# Reading a minibinder against a BrnT family toxin

The target, a BrnT family toxin from Acetobacteraceae: MQWVWSKKKDEINRQKHKGISLAIGAKVLENDPNALTEPDPHDDDDRWQTIGRLEGYYFVVHTDLEEMYDGTEQGRIISVRQATRAEIRRYEARFAT

The starting minibinder, 85 residues long: NKEAYYTLASKRMFELSRLVRRIGRLGNEKTKEKYEKLFKEKRKLKKLLKNNAESMNEKEMKELAESIKKLIEEAKEILEEIKSQ

A model of the two together, with the target as the first chain:
């Protein structure tokens, strides 16, 4: 999976979400093998929501799946924000014993 | 427990959605009808997972995860059919 985003959307995300760059979303998706990807709460067939951990912090990454002309699969990062306490609990509940 | 099955269903739903997109991309007139049926079935299960997960019990969530698995198997068969063309 190749992750892409626009510079304009990256700037908007940093302004809206406490300086968080969309590049953080790519790092979460590439580096957290335990990330939880689920359907986006809004009714959009190609949109997904991922809760993931990076360097001790938890993020929520919103993505849209796209197809490249050459047949490779590409994901577009739409937004990245800090996870809420409830979202962190959902992430961690999978490891409770 | 229900949360484990939700995680499994969500993982399977993501895999299924990628397979269905791949069938739509690589398919032709011979596979079009199977693709359209599969797409409708996938969308129905995705909406159940998205909209009804909170109200489901463990058994219902397990059944949803199994239904998604069956569609994954069907999708893989269609992809093999495409490769053989």

The target site combines strand residues, including L36, T37, W48, L65 and E73, with acidic loops at P39–D46 and E66–G71. Every structure here is computed, and every effect on binding is judged from those models rather than measured. Each mutant is compared with the baseline, the best design so far.

## S17W+R18M

Q: The starting binder has no reliable placement, so its contacts are unknown. What if helix 1 takes tryptophan at 17 and methionine at 18?

A: The pair is predicted to diminish binding. Placement stays uncertain; added bulk or lost charge could be responsible.

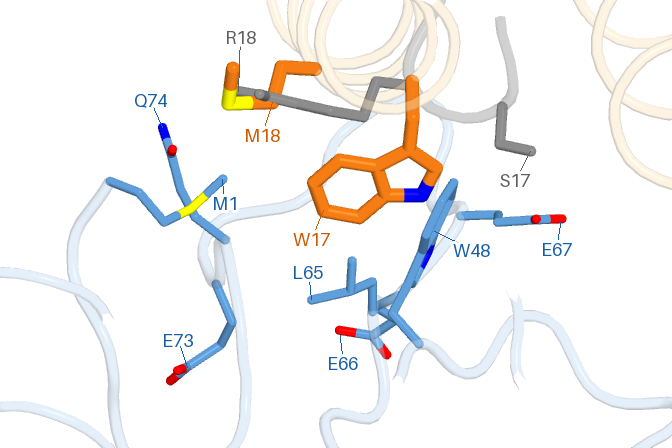
S17W+R18M near target W48, L65 and E73, with old side chains gray, new ones orange and target residues blue. These views use one predicted model apiece and draw its polar contacts as dashes; the description keeps to bonds found in a majority of the models.

## R18A+K50R

Q: Suppose binder R18 shrinks to alanine while K50, on helix 2, becomes arginine?

A: Predicted binding diminishes. No dependable contacts explain it, though losing a positive charge may be costly against an acidic site.

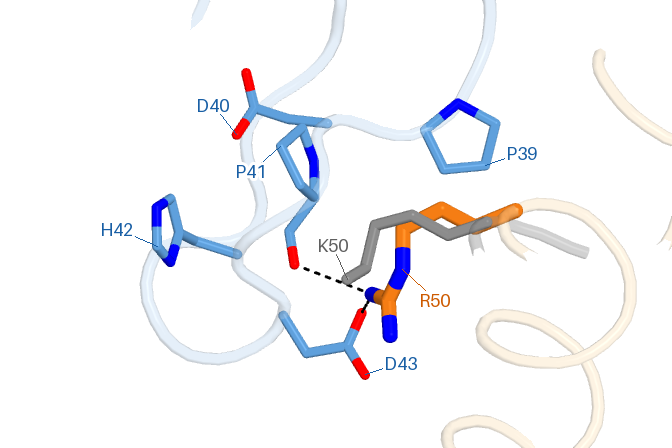
K50R beside target P39 through D43.

## Y6F+F14M

Q: What happens when helix 1 loses the hydroxyl of Y6 and the ring of F14?

A: These mutations are expected to diminish binding. With the complex unresolved, neither can be singled out.

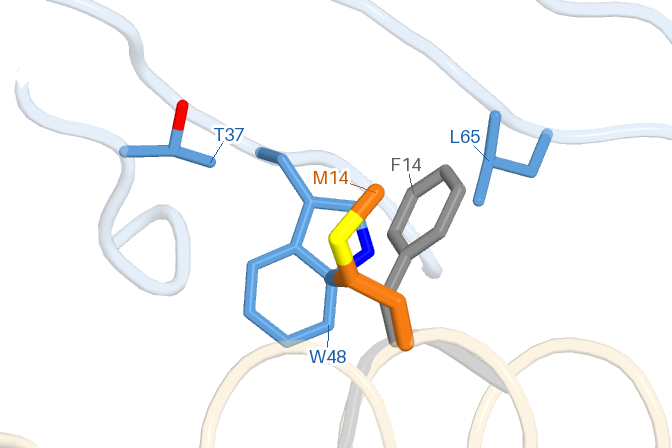
F14M near target T37, W48 and L65, with the old binder overlaid on the new pose.

## K42R+K47E

Q: On helix 2, does it matter if position 42 stays positive while 47 turns negative?

A: Predicted binding is essentially unchanged. The binder still finds no clear seat, and the baseline stands.

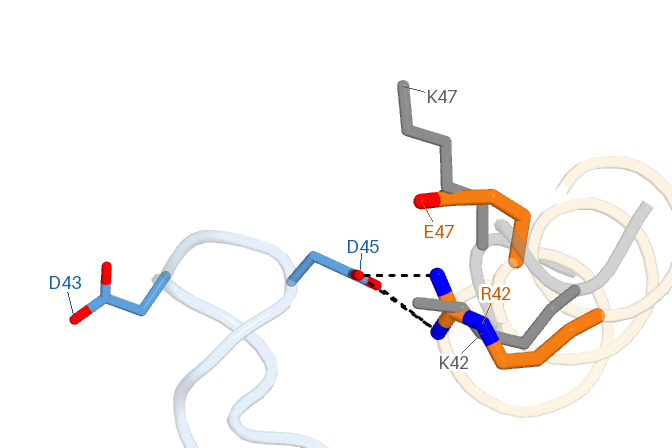
K42R+K47E with target D43 and D45.

## S10N+R25K

Q: How about two conservative swaps on helix 1, a larger polar group at 10 and a different cation at 25?

A: Together they diminish modelled binding, for reasons the uncertain structure cannot show.

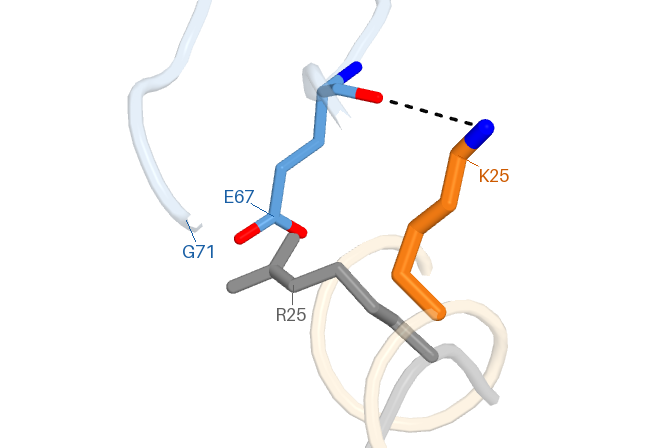
R25K near target E67 and G71.

## K47H+K50N

Q: What if two helix 2 lysines give way to largely neutral, polar residues?

A: The prediction is diminished binding. Weaker attraction to the acidic target is plausible, but there are no trustworthy contacts to check.

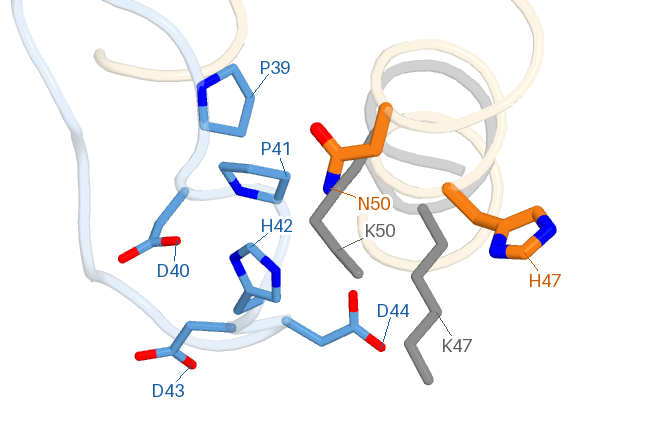
K47H+K50N alongside target P39 through D44.

## K42T+K50Q

Q: And if binder K42 and K50 become threonine and glutamine?

A: Computed binding stays about level, with docking still unsettled and neither mutation kept. Net charge alone therefore seems a poor guide.

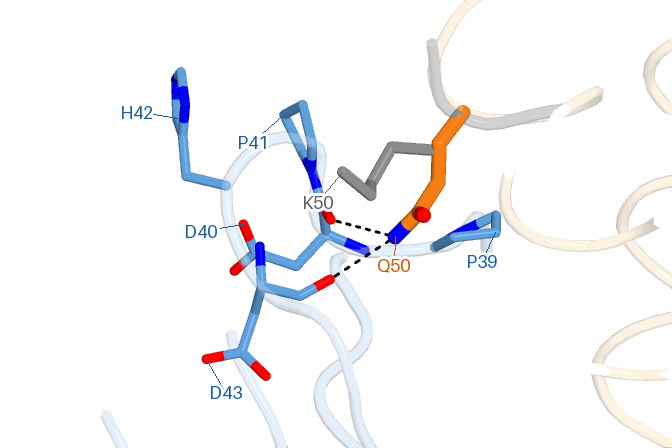
K50Q beside target P39 through D43.

## F14Y+R21L

Q: On helix 1, F14 gains a hydroxyl and charged R21 becomes leucine. What do you expect?

A: This mutant is predicted to boost binding and becomes the baseline. A defined complex appears: binder Y14 rests against target T37, W48 and L65, and binder L21 against target L65 and E67. Leucine plausibly suits that nonpolar neighbor, L65, better than arginine does, although this comparison cannot divide the credit.

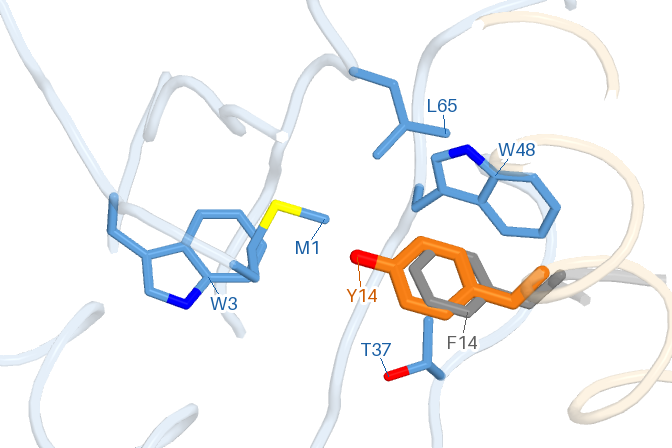
F14Y among target T37, W48 and L65.

## S10L+Y14P

Q: Binder S10 touches target E38, and binder Y14 covers target T37, W48 and L65. How do leucine and proline fare there?

A: They are predicted to diminish binding sharply, and the defined placement is lost. Proline removes the aromatic ring and lacks the backbone hydrogen a helix needs, so it may distort helix 1; leucine may also suit its acidic neighbor poorly.

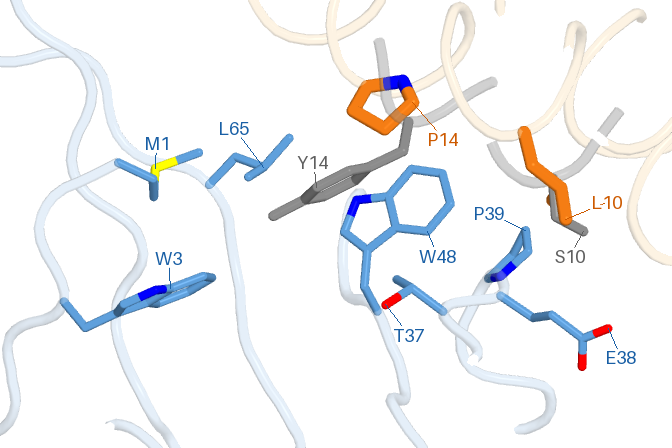
S10L+Y14P near target T37, E38, W48 and L65.

## Y14F+R43K

Q: What if binder Y14, on that same patch, loses its hydroxyl, while helix 2's R43, against target D45, becomes lysine?

A: Predicted binding hardly moves, so the baseline stays. Binder F14 keeps the same partners, K43 only grazes target D45, and binder R25 loses target M68. The hydroxyl looks dispensable, which points toward R21L as the source of the earlier gain.

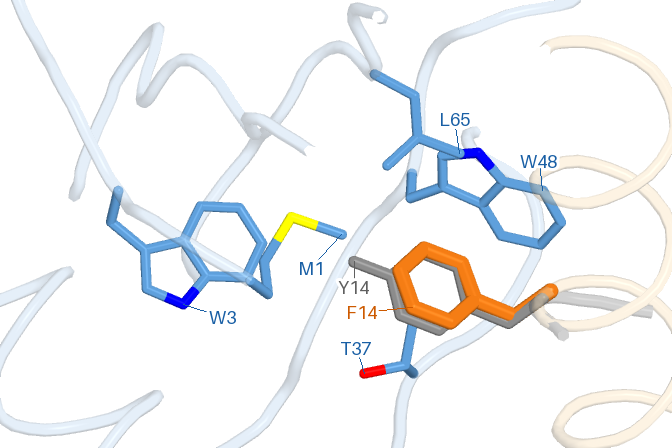
Y14F with target T37, W48 and L65.

## M13R+Y14F

Q: Binder M13, like its neighbor Y14, leans on target W48. What follows from arginine at 13 with phenylalanine at 14?

A: Modelled binding diminishes greatly, leaving no reliable pose. Since Y14F is tolerated in the previous mutant, the likelier cause is a charge replacing methionine's nonpolar contact.

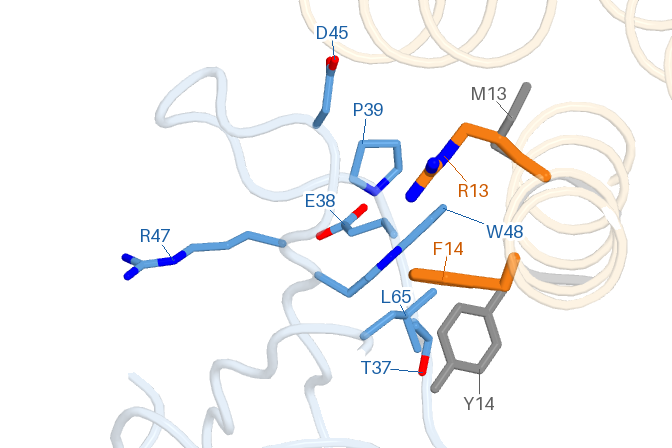
M13R+Y14F overlaid on the earlier pose, near target T37, W48 and L65.

## R25G+R43K

Q: Binder R25 lies against target E67, M68 and G71, hydrogen bonding to the M68 backbone; binder R43 meets target D45. What do glycine and lysine do?

A: They are predicted to boost binding greatly, and both are carried forward. Binder G25 just brushes target E67, M68 and Y69, as binder K43 does target D45. Elsewhere, binder E3 gains a salt bridge to target R90 while nearing the like-charged E38. Binder Y6 trades its hydrogen bond to E38 for packing, and binder R22 loses its salt bridge to target E73.

R43K appears earlier without benefit, so R25G is the likelier contributor. Removing bulk beside the target loop may let the whole helix settle better.

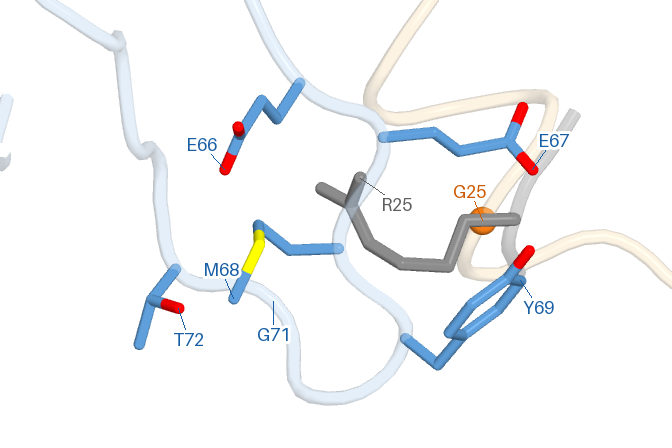
R25G beside target E67, M68, Y69 and G71.

## Y6R+L26Y

Q: Toward opposite ends of helix 1, Y6 contacts target E38 and L26 contacts target G71. What about arginine and tyrosine in their places?

A: Expected binding diminishes steeply. Binder Y26 adds a hydrogen bond to the G71 backbone, and binder E3 moves clear of E38, but the new R6 sits near target R90. Repulsion there, with the lost aromatic packing, may outweigh those gains.

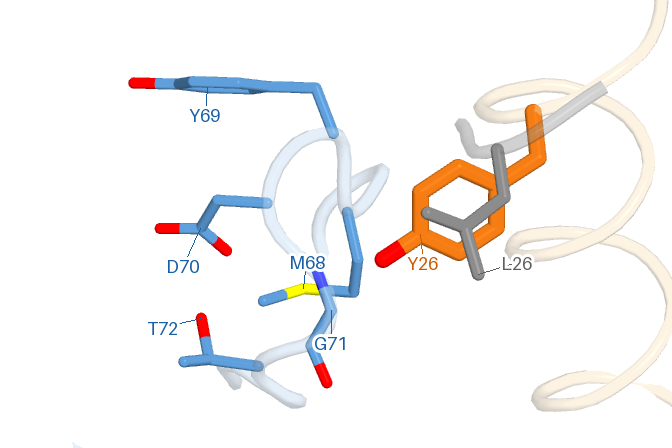
L26Y beside target M68 through T72.

## Y14R+R22K

Q: Binder Y14 sits on target T37, W48 and L65, and binder R22 on target E73. Suppose they become arginine and lysine?

A: The mutant is predicted to diminish binding severely and cannot be placed reliably. A charge on that largely hydrophobic patch is the probable problem, though R22K is not tested alone.

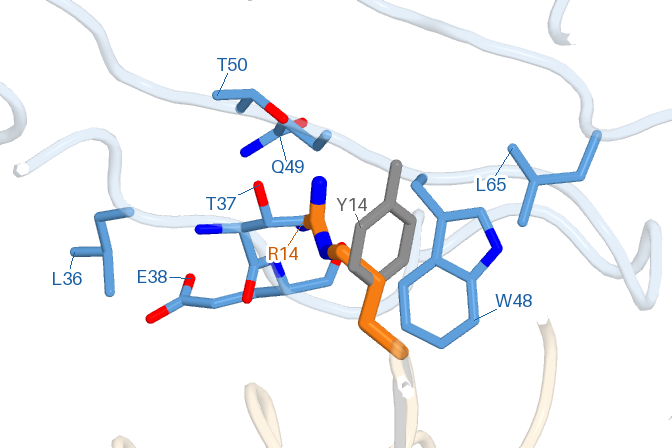
Y14R superimposed on the earlier pose, with target T37, W48 and L65.

## M13R+G25Y

Q: Binder M13 touches target W48, while binder G25 skims target E67, M68 and Y69. What comes of arginine and tyrosine here?

A: Computed binding is greatly diminished, and the pose becomes uncertain. M13R again accompanies a large loss, so any crowding from tyrosine remains conjecture.

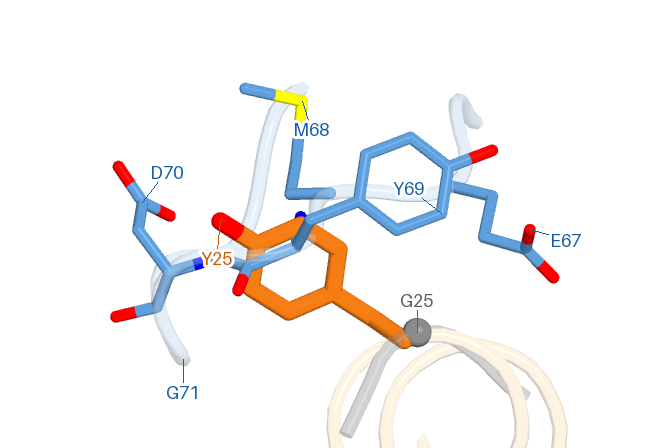
G25Y laid onto the earlier pose, beside target E67 through G71.

## L21V+K46F

Q: Binder L21 contacts target L65, E66 and E67. On helix 2, K46 touches target W48 and hydrogen bonds to the D45 backbone. What if they become valine and phenylalanine?

A: Predicted binding holds about steady, and neither is adopted. V21 keeps the same partners, while F46 meets target P39, D46 and W48. Binder R18, R22 and L26 gain contacts with target L65, G71 and D70 respectively, but binder K50 loses its salt bridge to target D43. New contacts may roughly offset the lost polar ones.

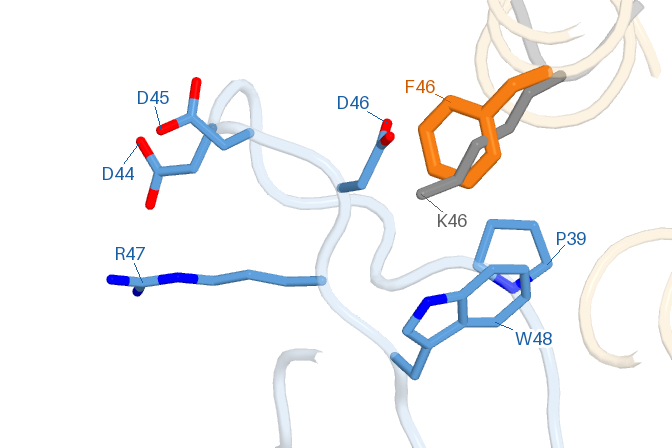
K46F near target P39, D45, D46 and W48.

## Y6N+R18N

Q: Binder Y6 rests on target E38; binder R18 touches target M1 and forms a salt bridge with E73. How does asparagine fare at both?

A: It is predicted to diminish binding markedly, with no credible pose remaining. Short, neutral asparagine probably replaces neither the ring's surface nor arginine's reach and charge.

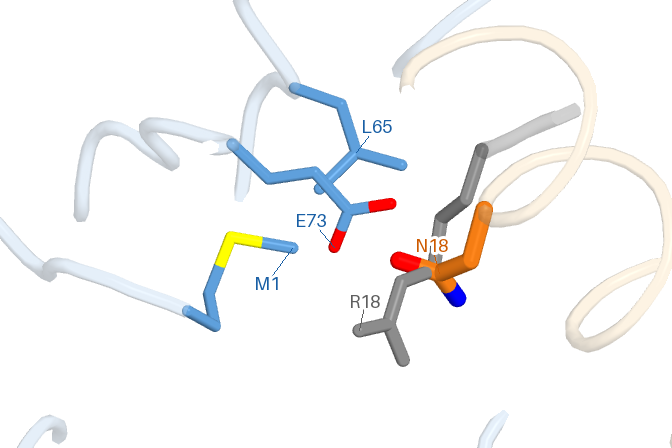
R18N with target M1, L65 and E73.

## S10H+S17Y

Q: Binder S10 and S17 face target E38 and W48 respectively. What happens when both acquire rings?

A: Modelled binding diminishes substantially. Both keep their partners, and Y17 also reaches target D45. However, binder E3 leaves target R90 and E38, and binder L49 loses target P39, suggesting that the bulk wedges other parts of the interface apart.

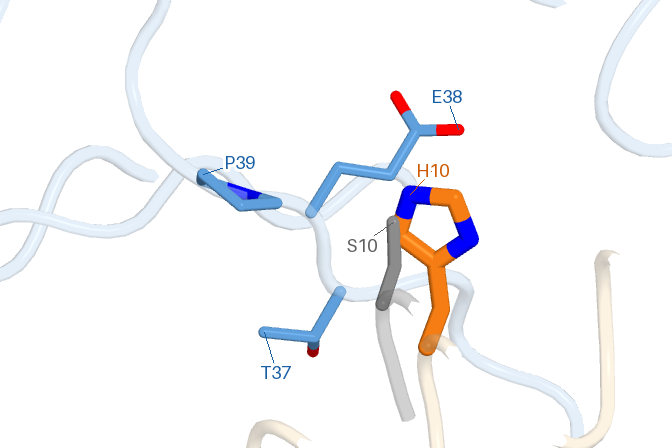
S10H beside target T37, E38 and P39.

## R18S+G25L

Q: Binder R18 engages target M1 and E73, and binder G25 lightly meets the target's E67–Y69 stretch. What do serine and leucine bring?

A: The prediction is greatly diminished binding, without a dependable placement. A lost salt bridge, crowding at the loop, or both could account for it.

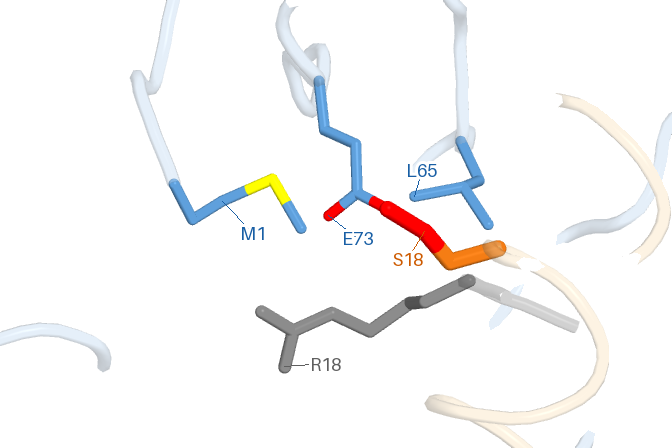
R18S near target M1, L65 and E73.

## What the predictions favor

The best design carries F14Y+R21L+R25G+R43K and is predicted to bind far better than the start: NKEAYYTLASKRMYELSRLVLRIGGLGNEKTKEKYEKLFKEKKKLKKLLKNNAESMNEKEMKELAESIKKLIEEAKEILEEIKSQ

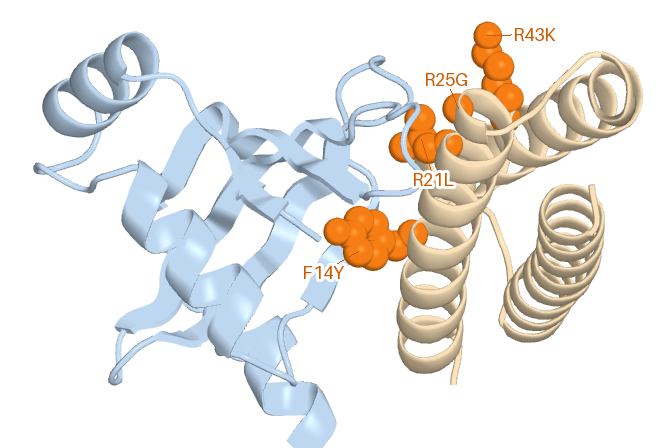
The final complex, with the target pale blue, the binder pale orange and side chains changed from the start as orange spheres.

The predictions favor a helix that lays nonpolar side chains across target W48 and L65: methionine at binder position 13, tyrosine or phenylalanine at 14, and leucine or valine at 21. Small residues seem to let it sit close, with serine at 10 and 17 and glycine at 25. Binder Y6 and T7 extend the contact to target E38 and L36.

Complementary charges surround this center. Binder E3, R18, K42 and K50 pair with target R90, E73, D45 and D43 respectively. Helix 2 also sets L49 against target P39, and appears to accept lysine or phenylalanine at 46, against target W48.

Because the mutations come in pairs, rules for single positions remain inferences. On the binder, the models argue against arginine at 6, 13 or 14, proline at 14, giving up R18, and bulky side chains at 10, 17 or 25.